# Reading a nanobody's interface with a suppressor of fused domain protein

The starting design is a 123-residue nanobody that lays its CDR3 loop along a strand of its target, a suppressor of fused domain protein from Actinomycetes. All structures and binding outcomes here are computed predictions, with no experiment behind them.

Target sequence: MTEIVYDNLPDGLLTVLTYGLSLAEHPDWQLGSPELCLSVNSANVIWAHAVGFLAEQLRGTCPFGYGSTINFGERIVPESEMTAFCVSAPLVLDRGDCLGIDVGPAGHESHDVINIQGMYPIHEVERQFINEYGLAAFWKSDWEPANVLRRPAI

Starting nanobody: QVQLQESGGGLVQAGGSLRLSCTTSGFISSIYKISWFRQAPGEEREFVGAIRLKSGSTDYADSVKGRFTISRDNAKNTFYLQMNSLKTEDTAVYYCAALSVERGSGLDIDLYWGQGTQVTVSS

Modelled complex:
């Protein structure tokens, strides 16, 4: 599992992209395999390591579909109260750049299609809300997706 | 909902053996994987090995393969890490972790951590 880290790209954000999650097999990955993306307003690389850790531990097990939540089980970094993630469209990528990415140069592998999934740090109360009312209901609230020091939106 | 308690850590000479236990309690029916991790001072938490509860299949980090074995006591909700041929570089706090999946409005994935048990391998 490899983490590609971009400092200050876009400006003010640490951005991470995983490589290696999509190399695993999962029965729900018939229309493309996921890689994970995170963008946060922090210089702490532990955010990137946490995403890579989850990608490694959940490969072949979690489909990383939109609306999934992941309880990390502790604070992800000491300076943030957030302990969880939700999965949605990537913050810094357009739909055409994150869905249906064909990485098979010869084209003989059956599903070398990659979907980039956004990992969003959230508070425990937000995780519970998403699990009860859905991701779409949470997106209607006013929250700053990249702000890891924000108060809970709900 | 899931609680994990490690035990069996201690001081051991290089080349020796130690057996760690991870006792699970609470709502354990949704657990599909039990994993062992370790963390040396100043280092990130490192994967050691895992057992999948449905299949019983095991998986190990290259650094411990052939020396460490994970097993389960089905009469008790206890998982073991048998550590043989210990090296000084195996010195760390060892954690067990449980991975569970429940369905709500979407998939909800929970990672539960034990409190850790110290293993010290002296030369």
């Amino acid at each position: 599992m490899t983490e590609i880290v971009y400092d200050n790209l876009p400006d003010g954000l640490l951005t991470v992209l995983t490589y290696g999650l999509s190399l695993a097999e999962h029965p729900d990955w018939q229309l493309g395999s996921p890689e994970l993306c995170l963008s946060v307003n922090s210089a702490n690389v532990i955010w990137a390591h946490a995403v890579g850790f989850l990608a490694e531990q959940l490969r072949g097990t979690c489909p990383f579909g939109y609306g999934s939540t992941i309880n990390f089980g502790e604070r992800i970094v000491p300076e943030s109260e957030m302990t969880a993630f939700c999965v949605s469209a990537p913050l810094v990528l357009d739909r055409g750049d994150c869905l249906g990415i064909d990485v098979g140069p010869a084209g003989h592998e059956s599903h070398d299609v990659i979907n980039i999934q956004g990992m969003y740090p959230i508070h425990e109360v937000e995780r519970q809300f998403i699990n009860e009312y859905g991701l779409a209901a949470f997106w209607k609230s006013d929250w700053e997706p990249a702000n890891v020091l924000r108060r809970p939106a709900i | 909902q899931v609680q994990l308690q490690e035990s069996g850590g201690g001081l051991v000479q290089a080349g020796g053996s130690l057996r760690l236990s991870c006792t699970t309690s609470g709502f354990i029916s949704s657990i599909y994987k039990i994993s062992w991790f370790r963390q040396a001072p100043g280092e990130e938490r490192e994967f050691v090995g895992a057992i999948r509860l449905k299949s019983g299949s095991t998986d190990y980090a290259d650094s411990v393969k052939g020396r460490f074995t994970i097993s389960r006591d089905n009469a008790k909700n206890t998982f073991y890490l048998q550590m043989n041929s210990l090296k000084t570089e195996d010195t760390a706090v060892y954690y067990c972790a449980a991975l569970s999946v429940e369905r709500g409005s979407g998939l909800d994935i929970d990672l539960y951590w034990g409190q850790g048990t110290q293993v010290t391998v002296s030369s």

Numbering is sequential along each chain, not an antibody scheme. Nanobody residues L107, I109 and L111 pair with the target strand through backbone hydrogen bonds at T69 and N71. Between them, D108 and D110 form salt bridges with R127 on a target helix. The framework joins in too, resting F37 and W113 against target F53.

## 1. S105P

Q: Is predicted binding preserved in the S105P variant?

A: Yes, essentially preserved. The CDR3 serine makes a backbone hydrogen bond with target N131. Proline, which has no amide hydrogen, loses that bond but leans against target N131 and G134, perhaps an even trade. The starting design stays.

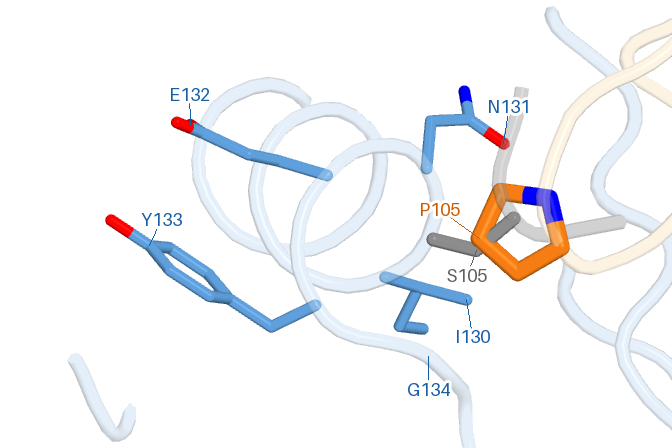
S105P, with the old side chain in gray, the new one in orange and target residues I130 to G134 in blue. Only one of the repeated predictions is pictured each time, with dashes for its possible hydrogen bonds; the text goes by what most predictions agree on, which may be fewer bonds.

## 2. S35A

Q: Is the S35A variant's modelled binding stronger or weaker?

A: Neither; about equal. This CDR1 serine only grazes target Q57, and alanine makes no lasting contact. Nanobody L99 also slips off target L58, at little apparent cost. Serine is kept.

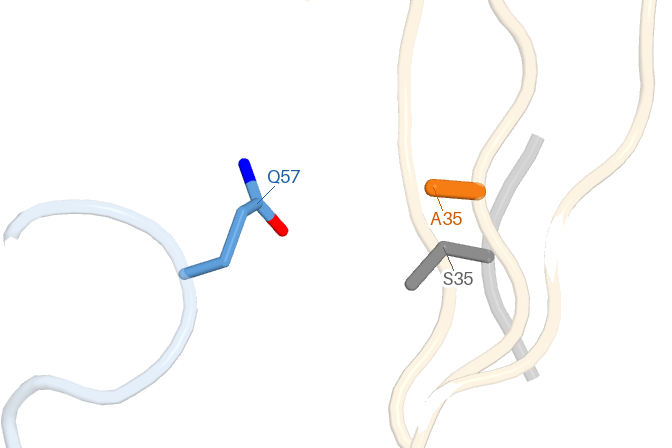
S35A beside target Q57.

## 3. L111I

Q: Is the L111I variant expected to hold the target more tightly?

A: Seemingly yes. Isoleucine keeps the backbone bond to target N71 but gives up leucine's contact with F53, and nanobody L99 leaves target L58. The contacts don't explain the gain, though beta-branched residues like isoleucine generally suit a strand. This becomes the best design so far.

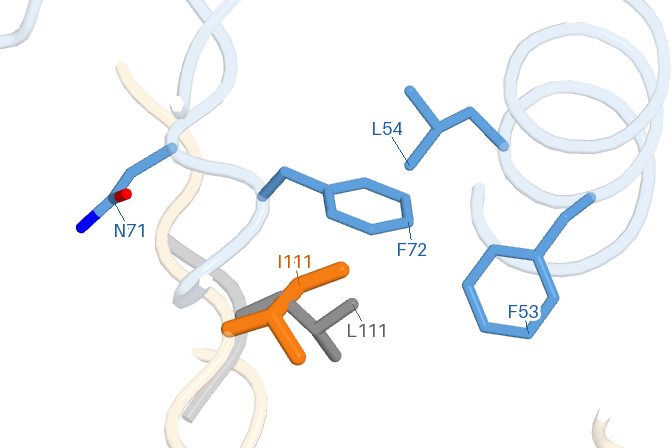
L111I with target F53, L54, N71 and F72.

## 4. S105G

Q: How does S105G compare with the best design so far in predicted affinity?

A: It comes out ahead and is carried forward. In the L111I design, serine hydrogen-bonds to the backbone of target I130 and N131, whereas glycine only brushes H26, T61 and P63.

Nanobody R103 gains hydrogen bonds to target G67 and N131, and L99 returns to target L58. Meanwhile I109 loses target I70, and D110 loses its hydrogen bond to target N71. Glycine's flexibility may let the loop settle differently.

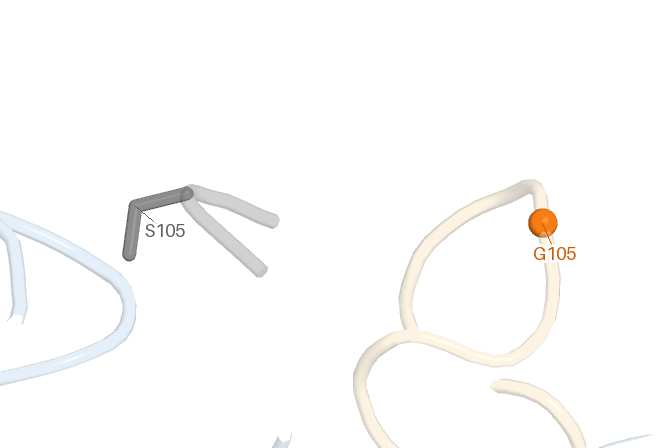
S105G, with the old nanobody superimposed on the new pose.

## 5. Y32V+D110N

Q: Does Y32V+D110N favor binding or disfavor it?

A: The prediction favors it, and both mutations stay. In CDR1, valine keeps little of tyrosine's contact with target T61. In CDR3, N110 gives up aspartate's salt bridge to target R127, but adds a hydrogen bond to N71 while still lying against it.

Nanobody L99 replaces I109 against target T61, I109 regains target I70, and G105 forms a backbone bond with target N131. Nanobody R103 loses its recent bonds. With both changes arriving together, neither can claim the credit.

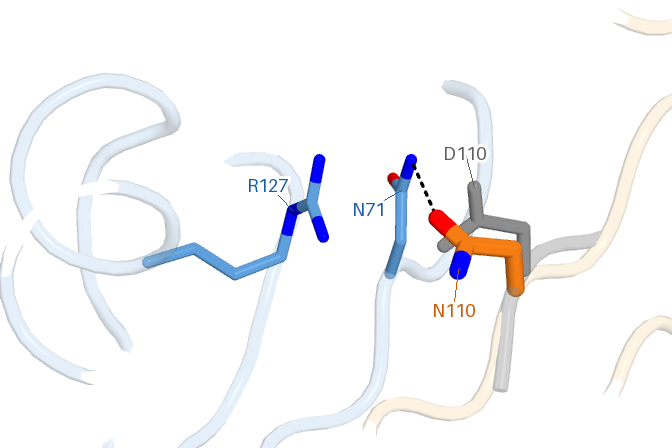
D110N with target N71 and R127.

## 6. G106N

Q: Is computed binding preserved in the G106N variant?

A: Yes, it is about the same. Glycine at this CDR3 position scarcely reaches target G67 and N131, while asparagine hydrogen-bonds to both. The backbone bond from nanobody G105 to target N131 disappears, which may cancel the benefit. G106 stays.

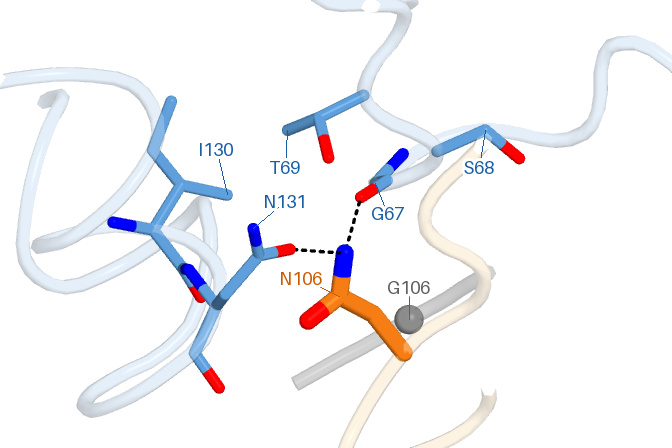
G106N with target G67, S68, T69, I130 and N131.

## 7. G106A+I111L

Q: Which word fits the G106A+I111L variant's predicted binding: stronger or weaker?

A: Weaker. Alanine settles against target G67 and leucine recovers the contact with target F53, but nanobody G105 loses its bond to target N131. The result agrees with the earlier preference for isoleucine at 111, though alanine could also be restricting the loop. Neither mutation is kept.

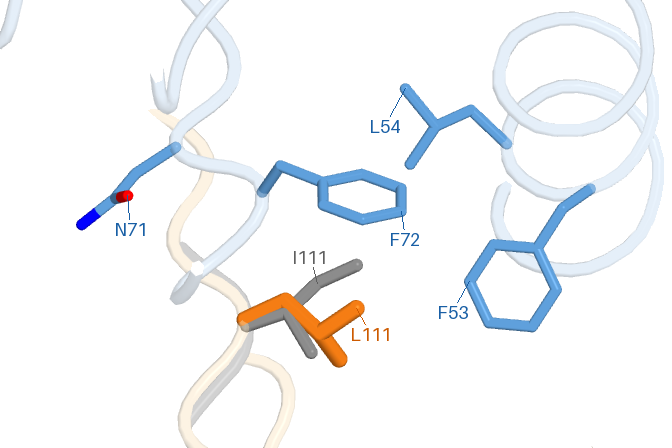
I111L with target F53, L54, N71 and F72.

## 8. R52G+N110R

Q: Does the R52G+N110R variant hold the target more tightly?

A: Seemingly not; its modelled grip loosens. R52G removes a faint CDR2 contact with target T61. R110 still touches target N71 but loses the hydrogen bond, and brings a positive charge close to target R127.

Nanobody G105 and L107 also lose their contacts with target N131 and P63 respectively, while framework E44 gains target I46. Charge repulsion is a plausible cause, but the mutations can't be separated, and both are dropped.

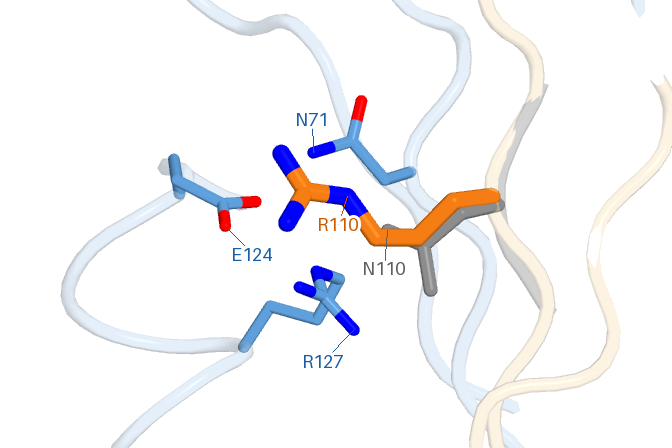
N110R with target N71, E124 and R127.

## 9. I109E

Q: How does the I109E variant's predicted affinity compare with the best design so far?

A: It falls short. Isoleucine nestles among target L58, C62 and I70, a largely hydrophobic patch. Glutamate keeps the strand pairing, touches target L58, T61 and C62, and even hydrogen-bonds to the C62 backbone, but it loses I70.

Nanobody R103 picks up target N131 as G105 lets go, and L107 leaves target P63. Placing a charge in this greasy spot probably costs more than the new bonds repay. I109 stays.

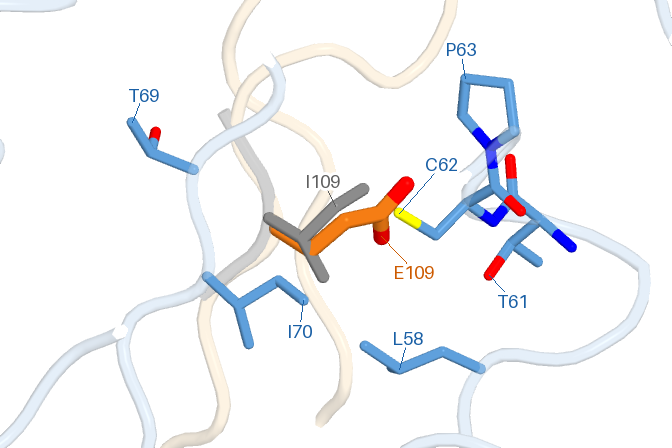
I109E among target L58, T61, C62, P63, T69 and I70.

## 10. G104L

Q: Is G104L predicted to favor binding or disfavor it?

A: Neither, it seems. This CDR3 glycine only skims target N131, and leucine finds no stable partner, so its extra bulk appears to go unused. Nanobody I109 loses contact with target I70. The mutation is left behind.

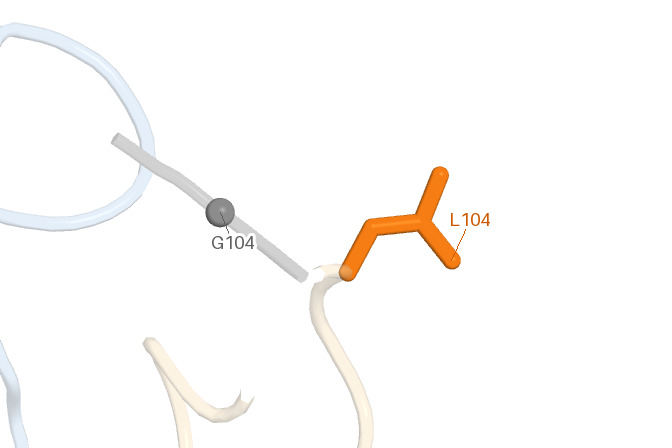
G104L, with the old nanobody superimposed on the new pose.

## 11. L107E+I111F

Q: Is modelled binding preserved in the L107E+I111F variant?

A: Yes, essentially unchanged. Both positions keep their backbone bonds to the target strand. Glutamate loses leucine's contact with target P63, while phenylalanine spreads across F53, L54, Q57 and L58 on a target helix.

Nanobody K33 gains a hydrogen bond to target Q57, and L99 leaves target T61. A gain may be offsetting a loss, or both mutations may be neutral. Neither is carried forward.

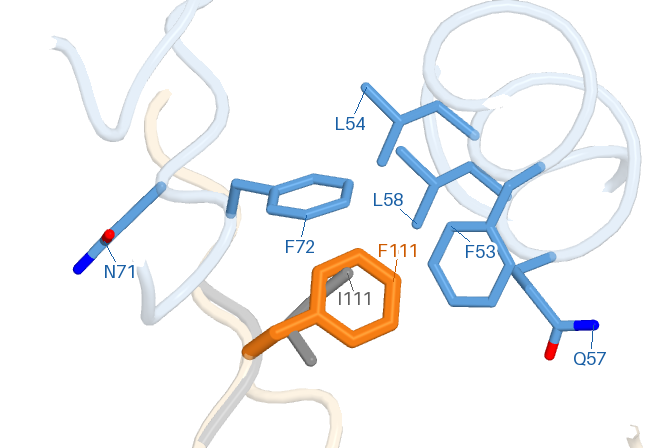
I111F with target F53, L54, Q57, L58, N71 and F72.

## 12. D108N

Q: Does D108N make predicted binding stronger or weaker?

A: Weaker. Aspartate hydrogen-bonds to target T69 and N131 and forms a salt bridge with R127. Asparagine keeps N131, loses T69 and offers R127 only a hydrogen bond. Nanobody G105's bond to target N131 goes as well. Since the side chains are so alike in shape, the negative charge is probably what matters. D108 stays.

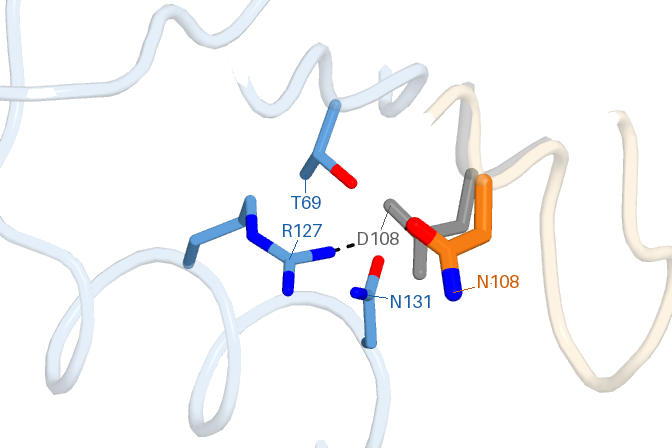
D108N with target T69, R127 and N131.

## 13. G105R

Q: Is the G105R variant expected to grip the target more tightly?

A: Seemingly yes. Arginine keeps glycine's backbone bond to target N131 and lies across N131, E132, Y133 and G134, where a helix ends. It also hydrogen-bonds to the backbone of E132. Covering this surface likely accounts for the gain, and the variant becomes the best design so far.

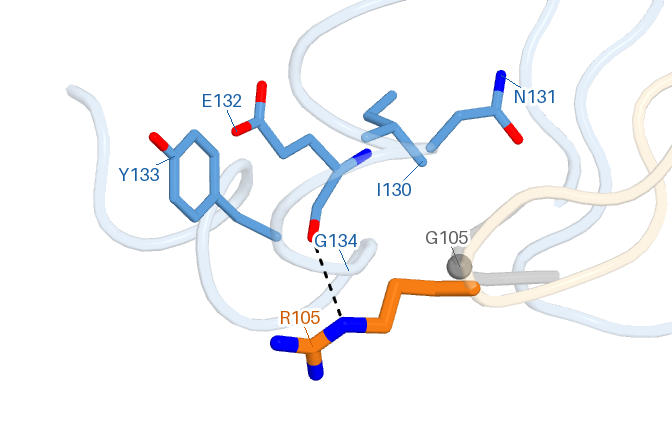
G105R with target residues I130 to G134.

## 14. R105Q

Q: In computed affinity, how does R105Q compare with the best design so far?

A: It matches it closely. Glutamine reproduces arginine's contacts from target N131 to G134, including the hydrogen bond to the E132 backbone. That suggests reach matters more here than positive charge. R105 stays.

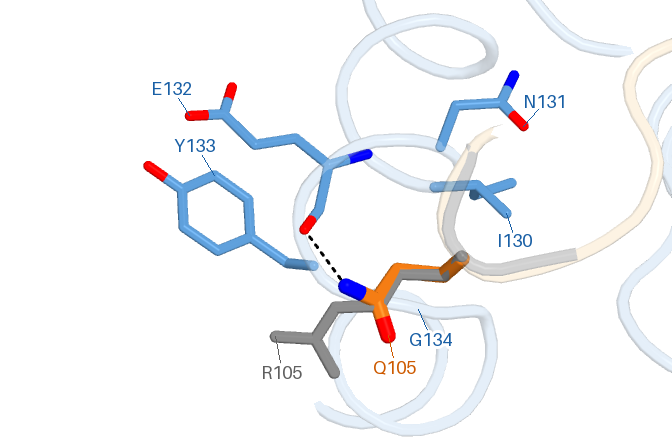
R105Q with target residues I130 to G134.

## 15. L107I

Q: Does L107I favor or disfavor modelled binding?

A: Neither, apparently. Like leucine, isoleucine rests on target P63 and keeps the backbone bond with T69. This site seems indifferent to where the side chain branches, and L107 is retained.

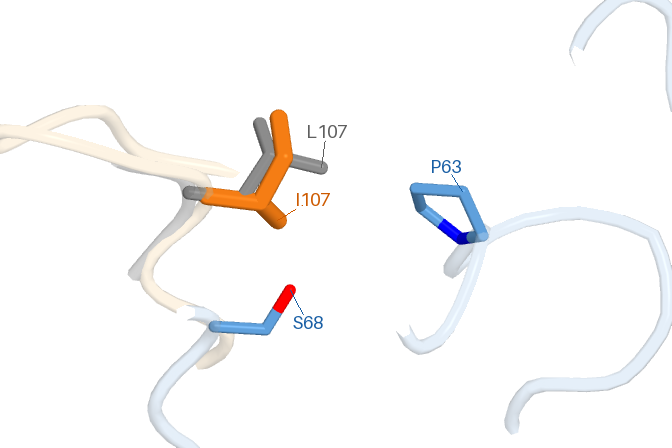
L107I with target P63 and S68.

## 16. R105K

Q: Is predicted binding preserved in the R105K variant?

A: Yes, essentially preserved. Lysine covers target N131 to G134 and keeps the backbone bond with N131, but lacks arginine's hydrogen bond to E132. That bond therefore looks dispensable. Arginine stays.

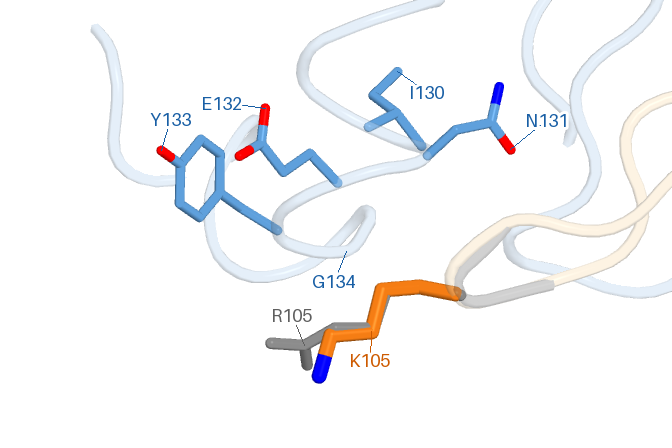
R105K with target residues I130 to G134.

## What this target wants from a binder

The best design overall is variant 13, which carries Y32V+S105R+D110N+L111I relative to the start. It is predicted to bind far better than the starting design, with a confidently modelled interface.

Final nanobody: QVQLQESGGGLVQAGGSLRLSCTTSGFISSIVKISWFRQAPGEEREFVGAIRLKSGSTDYADSVKGRFTISRDNAKNTFYLQMNSLKTEDTAVYYCAALSVERGRGLDINIYWGQGTQVTVSS

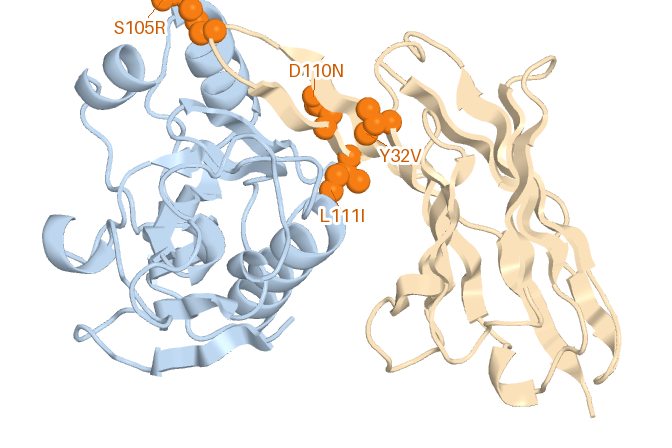
The final complex, with the target in pale blue, the nanobody in pale orange and the side chains that differ from the start as orange spheres.

The predictions favor a CDR3 whose backbone pairs with target T69 and N71 through positions 107, 109 and 111. Along that stretch, they prefer a negative charge at 108, facing target R127, and a hydrophobic side chain at 109, against target L58, C62 and I70. Isoleucine beats leucine at 111 despite touching less of the target, while either serves at 107. Neutral asparagine works at 110, although it arrives only alongside Y32V.

At nanobody position 105, the predictions favor a long side chain that covers the target's helix end, with arginine, glutamine and lysine faring alike. Outside CDR3, K33 and F37 meet target Q57, F37 and W113 meet target F53, and E44 and R45 pair with target H49 and E74. These contacts appear in both the starting and final designs, but no variant mutates the residues that make them.

The predictions argue against neutralizing nanobody D108, putting glutamate at 109 and, less certainly, placing a positive charge at 110 beside target R127. The substitutions tried at nanobody positions 35, 104 and 106 offer no predicted gain.